Fitting a helical minibinder to a SnoaL-like protein

How can a pair of helices cover a surface where oily and polar groups lie side by side? That was the problem posed by a SnoaL-like domain-containing protein from Pseudomonadota, whose site mixed aromatic rings with charges and exposed backbone. Burying a ring releases water, but burying a polar group costs energy unless it finds a partner. Every structure and outcome here was computed, and no affinity was measured.

The target sequence was: MSTENSLQKSPNLPEFLQPIFQCIDKKDFESLDRFFTDDFRLYFAHYTLQGIKQGIGFVGAFDLRLPKYEHVMGDIYVGEHLTYFDGVLRVWLPDETVIETPFWDKIEVDPSTGKISTMYAIFSIAAVPEAYWKDLKPEDFA

The starting binder, 64 residues long, was: MSDEEFASYFQEFVAQVRALNEAILERLEDGDDDSSEASEKAEELFEKIKKEAKEAFEELLEED

Here is the predicted structure of the unmutated complex.
């Protein structure tokens, strides 16, 4: 039996993940909750966020402060119920400054529901000026 | 491919980046503000750990 590797490099995100990032990059946060388990866990930079309201609500509030942003995908590694991918987060500020900061993400899928149960969105928050995130608190979105 | 080794690199990456973010927050709360240097160090850490993880992954592929 040949089960040497559970991860494979892929040129594209799995099809079920593609709509999620399309929604995120278009700031369509109202469409996202159907993709996640009710109790999903999100590691966003140094924040730990729990559940739909906090996970989507907190990140949505942060993302809505930015005029424009884009996930520029790098390498993608796909397993049975998980996907790793990295890239560059490109962020436009109101003064038209463009910031690029690397990210490395992991998405875990609950096989019983087909929904995302855990997501790591790991990047350096300091690349974004503190005025855009310092006053946001996860507990305000529960 | 076994994802255990790759997962180990990812978890080390997560731990180190989150610790760096928290250290940056502490400097900002103290009013000590050279966050550009810390941001550059974070980017170097990202590239270093990601490169090591990808090289380890490619070596595992060659075992097939």
């Amino acid at each position: 039996m040949s089960t040497e590797n559970s991860l494979q490099k892929s040129p594209n995100l799995p099809e079920f993940l593609q709509p999620i990032f399309q929604c995120i990059d278009k700031k369509d946060f109202e469409s996202l909750d159907r993709f996640f388990t009710d109790d999903f866990r999100l590691y966003f930079a140094h924040y730990t966020l729990q559940g739909i309201k906090q996970g989507i609500g907190f990140v949505g509030a942060f993302d809505l402060r930015l005029p424009k942003y884009e996930h520029v995908m790098g390498d993608i590694y796909v397993g049975e119920h998980l996907t790793y991918f990295d890239g560059v987060l490109r962020v436009w500020l109101p003064d038209e400054t463009v910031i690029e900061t690397p990210f490395w993400d992991k998405i875990e899928v609950d096989p019983s529901t087909g929904k995302i149960s855990t997501m790591y969105a790991i990047f350096s928050i300091a690349a974004v000026p503190e005025a855009y995130w310092k006053d946001l608190k996860p507990e305000d979105f529960a | 491919m076994s994802d255990e080794e790759f997962a180990s690199y990812f978890q080390e990456f997560v731990a180190q980046v989150r610790a760096l973010n928290e250290a940056i927050l502490e400097r900002l709360e103290d009013g000590d503000d050279d966050s550009s240097e810390a941001s550059e160090k974070a980017e170097e850490l990202f590239e270093k750990i990601k490169k090591e993880a990808k090289e380890a992954f490619e070596e595992l592929l060659e075992e097939d």

Each candidate was made from, and compared with, the best design so far, which we will call the template. Swaps always refer to binder residues.

We began with F10→I/E22→W/L28→M/K54→F, which ranked lower than the template. On the binder's first helix, F10 had lain against target strand residues Y84, W104, D105, K106 and Y120, L28 had met target W133, and E22 had only grazed the site. On the second helix, K54 had formed salt bridges with target D75 and D86. The candidate had no reliable placement, so new contacts could not be read. Losing the ring or the charge might have mattered, but neither was isolated.

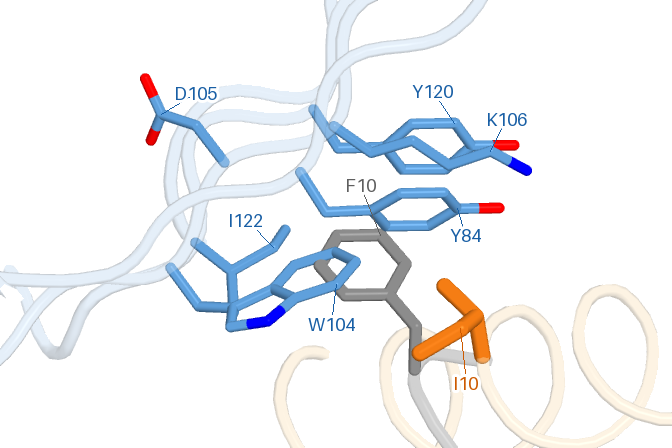
F10→I beside target Y84, W104, K106 and Y120, with the old side chain gray, the new one orange and target residues blue. These views use one predicted model apiece and draw its polar contacts as dashes; the text goes by what most predictions agree on, which may be fewer bonds.

Next came R18→I/E22→R/F46→R/E58→P, predicted to destabilize the complex greatly. Binder R18, on the first helix, had hydrogen-bonded to target T48 and the backbone of A45, H46 and Y47, which an isoleucine side chain cannot do. Binder F46, on the second, had rested against target P102, F103 and F123, an awkward place for a charge. Proline could also have disturbed that helix. With no dependable model of the complex, all remained suspects.

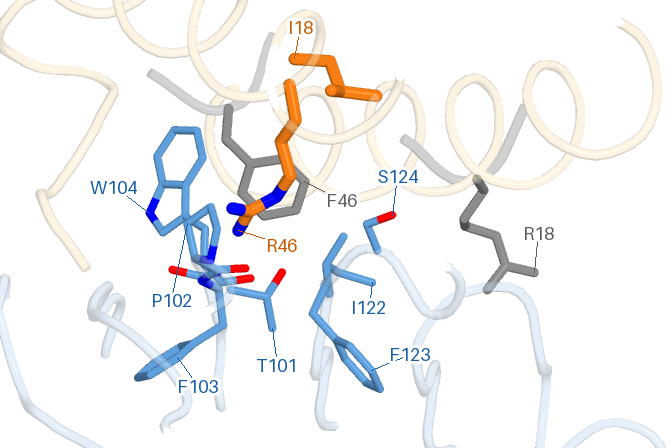
F46→R and R18→I laid onto the template's pose, near target P102, F103, W104 and F123.

R18→M, on its own, ranked far lower. Methionine is long and flexible like arginine, but lacks its hydrogen-bond donors. No convincing pose emerged, and the likely inference was that the target's backbone around H46 needed a polar partner, beyond mere bulk.

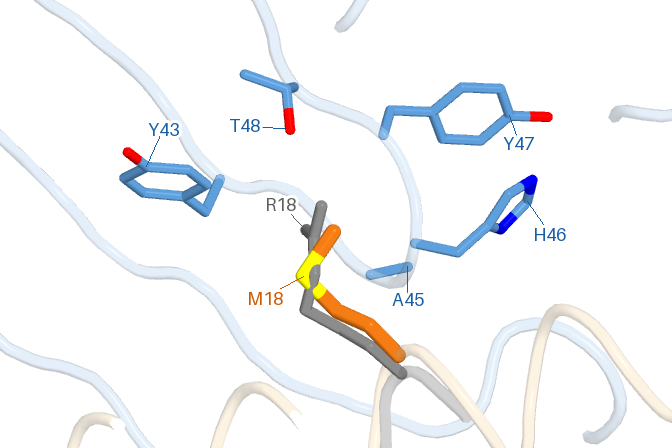
R18→M with target Y43, A45, H46, Y47 and T48.

The swap L61→Y was predicted to be harmless, ranking about level with the template. Near the end of the second helix, leucine had only brushed target N5, whereas tyrosine lay against target S6. Binder V17, N21 and S39 also picked up contacts with target F123, S124 and A126, respectively. These additions brought no clear benefit, and the swap was not kept.

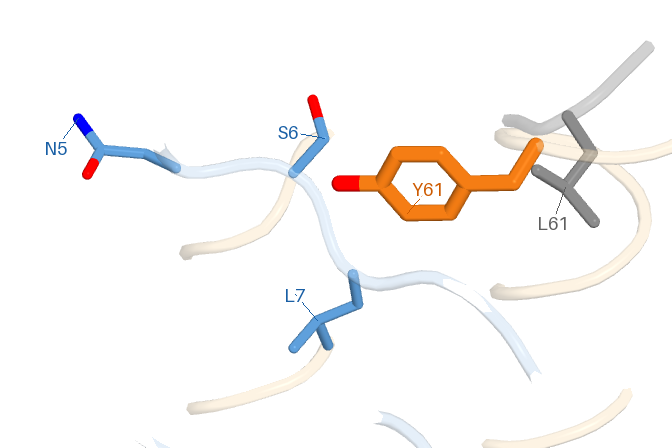
L61→Y with target N5, S6 and L7.

For D3→E, the prediction was harmful. Binder D3, at the start of the first helix, had hydrogen-bonded through its backbone to target S6. Glutamate retains that backbone and the charge, so the contacts did not explain the drop or the uncertain docking.

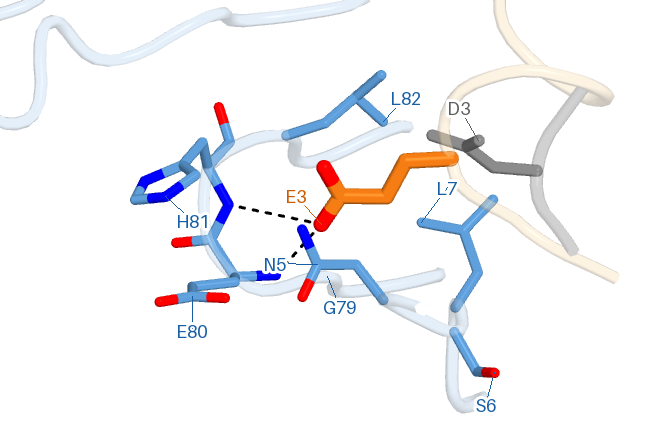
D3→E near target N5, S6, L7 and E80.

With F10→E, the candidate ranked far lower and had no trustworthy pose. A broad ring between target Y84, W104 and Y120 had given way to a carboxylate. Despite target K106 nearby, the lost packing and the cost of stripping water from an acid probably dominated.

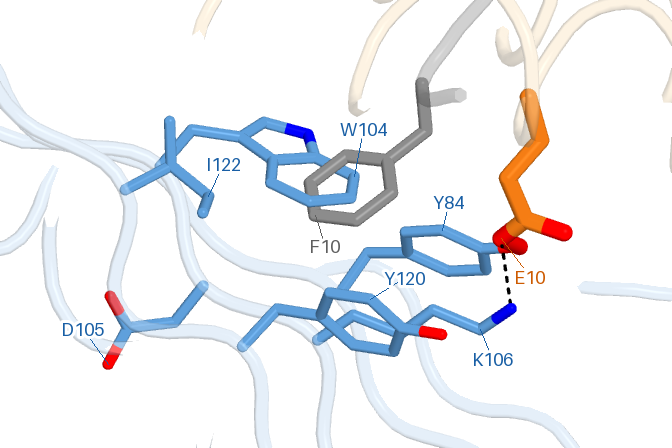
F10→E among target Y84, W104, K106 and Y120.

The combination D3→E/F13→V/R18→F/D64→N was predicted to destabilize the complex. It shrank binder F13, which had covered target W104 and I122, removed the donors of R18, and neutralized the terminal D64 side chain near target E4. Its placement was unresolved. D3→E had already ranked lower alone, and the contacts left unclear why this drop was milder than that of R18→M.

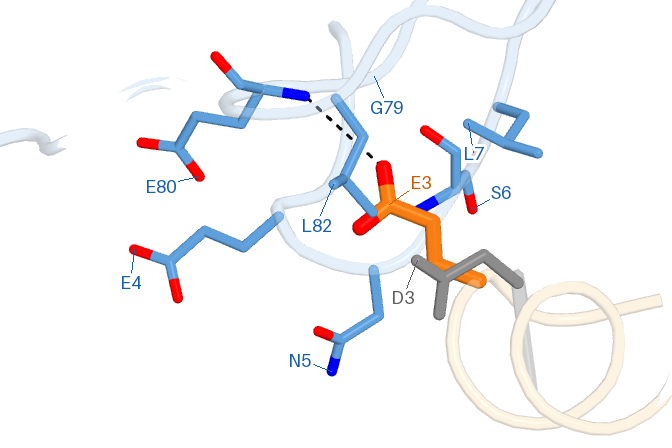
D3→E near target E4, N5, S6 and L7.

Then Q11→L ranked far below the template. This first-helix glutamine had only skimmed target K106 and Y120, and the candidate offered no reliable pose. Perhaps an amide suited those polar side-chain tips better than leucine, but such light contact did not account for so large a loss.

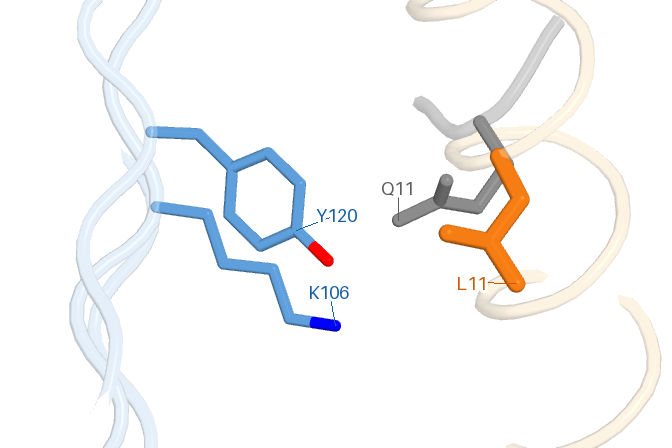
Q11→L beside target K106 and Y120.

A7→I/F13→M/L60→F/L61→F was predicted to be harmful. Binder A7 and L61 had been at the fringes, by target Y84 and N5, and binder L60 had made no lasting target contact. Those positions gained greasy bulk while F13 lost the ring it had laid on target W104 and I122. Crowding or lost packing was plausible, though the docking was too uncertain to say.

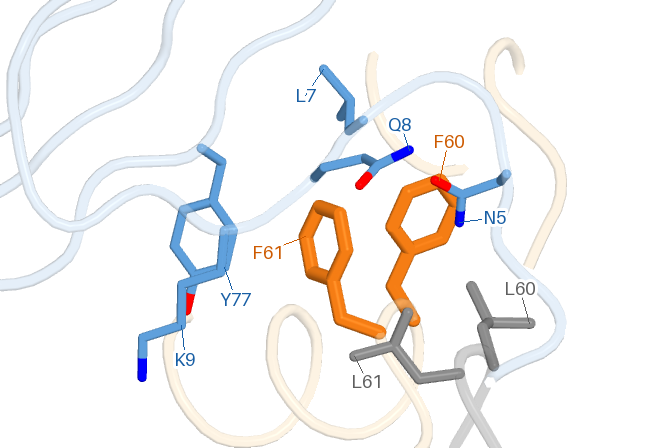
L61→F and L60→F near target N5, L7, K9 and Y77.

R18→E ranked far lower, again without a credible pose. Glutamate is polar, but it accepts hydrogen bonds where arginine donates them. Together with the methionine result, this suggested that the target's A45 to T48 stretch called specifically for donors.

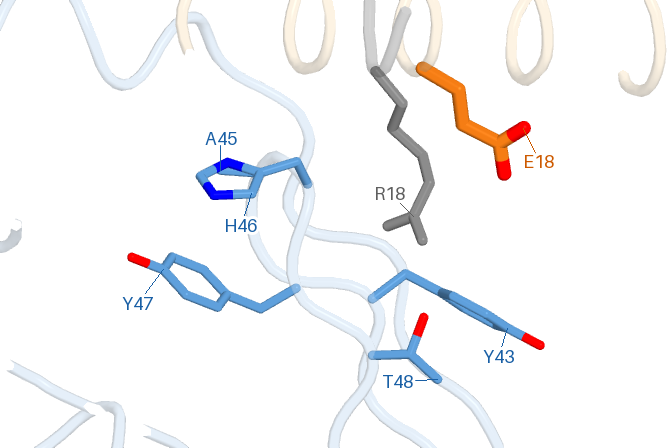
R18→E laid onto the template's pose, with target A45, H46, Y47 and T48.

K50→Y was predicted to stabilize the complex greatly. In the middle of the second helix, lysine had lain against target W104 and formed a salt bridge with target D86. Tyrosine gave up that bridge, stayed against D86 and reached target P102. Binder N21 and E43 also gained contacts with target S124 and A127, respectively. Aromatic rings pack well on proline, and this probably outweighed an ion pair that had to compete with water. The candidate became the template.

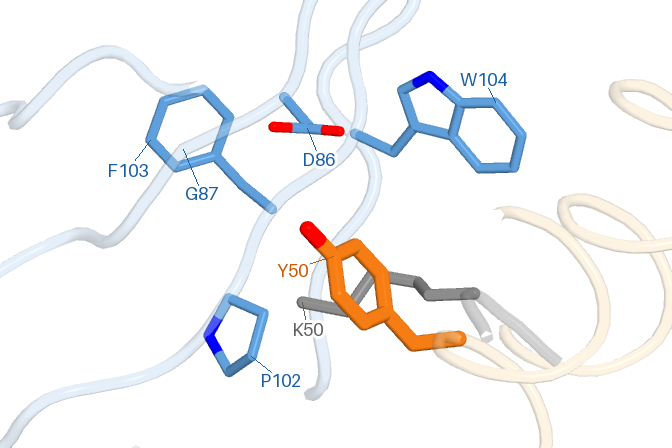
K50→Y with target D86, P102 and W104, the old binder laid onto the new pose.

On that template, E43→I ranked higher. This second-helix glutamate had hydrogen-bonded to target S124 and the backbone of A127. Isoleucine instead nestled against target A126 and A127, while the binder's ends gained contacts, D3 with target S6 and D64 with target N5. The alanines apparently made a small oily patch better served by hydrocarbon than by an acid. The swap was carried forward.

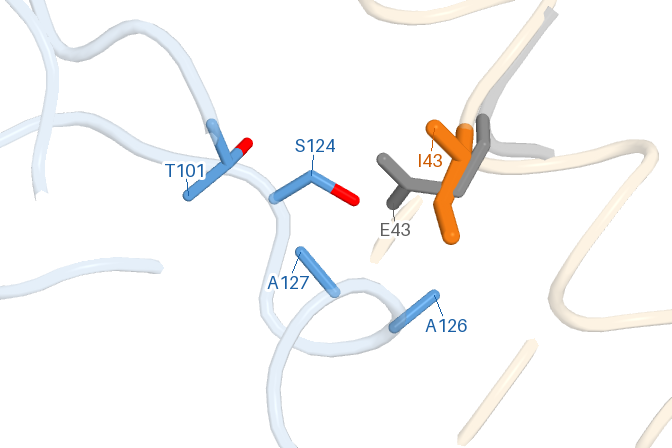
E43→I with target S124, A126 and A127.

F13→N/F46→Y/A53→P/F57→E was predicted to be very harmful. Binder F13, A53 and F57 had all touched target W104, with F57 also meeting target Y77 and Y84, while binder F46 had covered target P102, F123 and S124. No reliable pose remained. Polar replacements for rings and a proline within the second helix could each have hurt, so the modest F46→Y could not be judged separately.

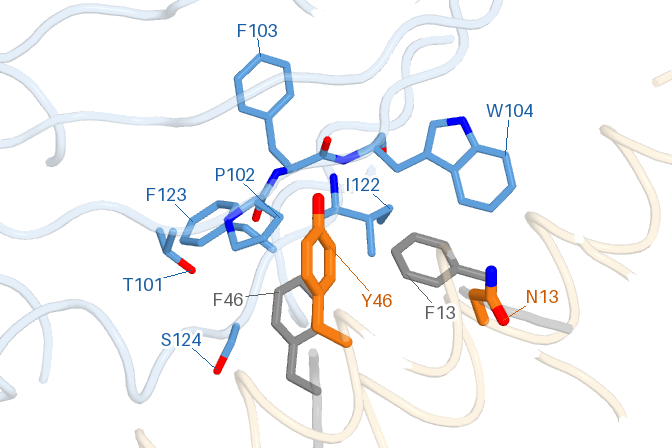
F46→Y and F13→N laid onto the template's pose, near target P102, W104, I122 and F123.

A7→E/F10→Y/L25→V/L61→Y ranked higher. Where binder A7 had made only glancing contact, glutamate formed a hydrogen bond to target Y84 and a salt bridge with K106, although it lay near the like-charged target E108. Binder Y10 preserved the phenylalanine's packing and added hydrogen bonds to the target backbone at W104 and K106. Binder V25 kept leucine's contacts with target H46 and W133. Binder Y61 retained the packing on target L7 and Y77 that L61 had by then acquired, and also reached K9, bonding to its backbone.

Elsewhere, binder K54 shifted its packing from target D75 to W104, binder I24 lost target W133, and binder E58 lost a hydrogen bond to target Y77. Adding polar bonds while preserving packing plausibly explained the gain, but no swap could take sole credit, and L61→Y had been neutral on the starting design. All four entered the template.

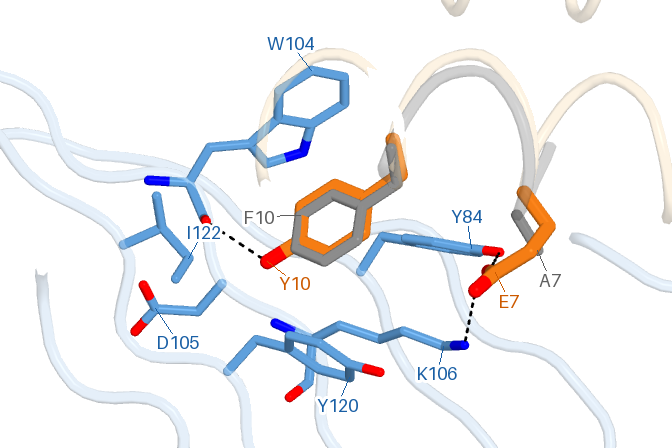
F10→Y and A7→E with target Y84, W104, K106 and Y120.

Y10→R was predicted to destabilize the complex severely, and its docking was uncertain. Arginine can donate hydrogen bonds, but it removed the ring from between target Y84, W104 and Y120 and brought positive charge toward target K106. Since either charge had now fared badly here, the position appeared to favor a neutral aromatic.

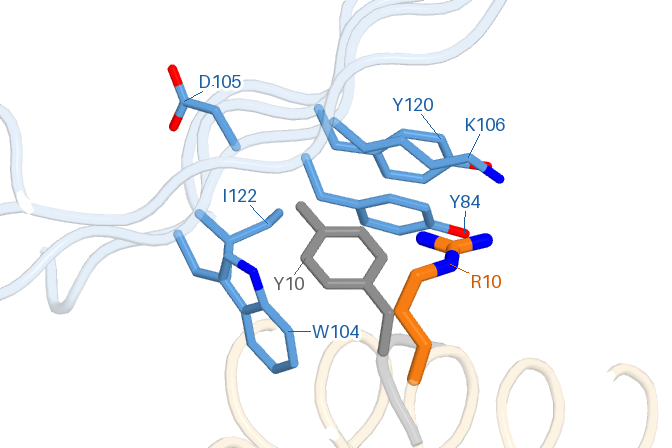
Y10→R among target Y84, W104, K106 and Y120.

Y10→R/F46→L/F57→M/E58→F also ranked far lower, with no dependable pose. It removed further binder rings, F46 from target P102 and F123, and F57 from target L7, Y77, Y84 and W104. It also eliminated the acid of E58 near target D75. Because Y10→R had caused a large drop alone, the other swaps could not be assessed.

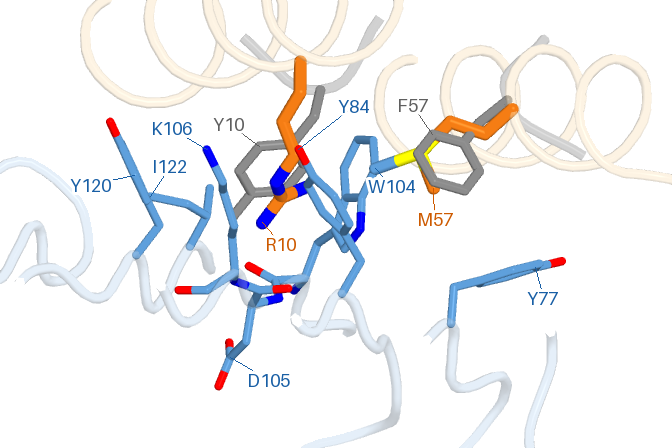
Y10→R and F57→M with target Y77, Y84, W104 and Y120.

The best design therefore carried A7→E/F10→Y/L25→V/E43→I/K50→Y/L61→Y. It ranked far above the start, with a confidently predicted interface.

Its sequence was: MSDEEFESYYQEFVAQVRALNEAIVERLEDGDDDSSEASEKAIELFEKIYKEAKEAFEELYEED

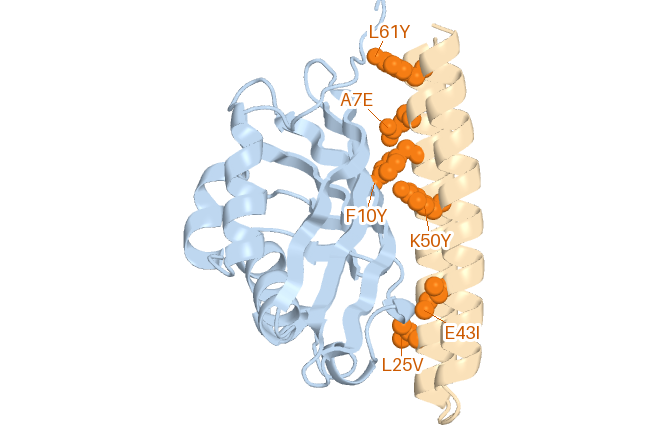
The whole final complex, with the target pale blue, the binder pale orange and side chains that differ from the start as orange spheres.

What, then, did this target want? On the binder's first helix, the predictions favored an aromatic at position 10 against target Y84, W104 and Y120, and arginine at 18 to donate hydrogen bonds around target H46. They also favored keeping D3 and Q11, the latter hydrogen-bonded to target Y120 in the final model. On the second helix, they favored isoleucine at 43 against the target's alanines and tyrosine at 50, which finally packed on target P102 and W104 and hydrogen-bonded to D86.

Binder F13, F46 and F57 supplied further aromatic packing, K54 paired with the target's acids, and E7 and Y61 added polar bonds, though support for these came from contacts and combined swaps. The changes to avoid, by these predictions, were a charge at binder position 10, the loss of donors at 18, leucine at 11 and glutamate at 3.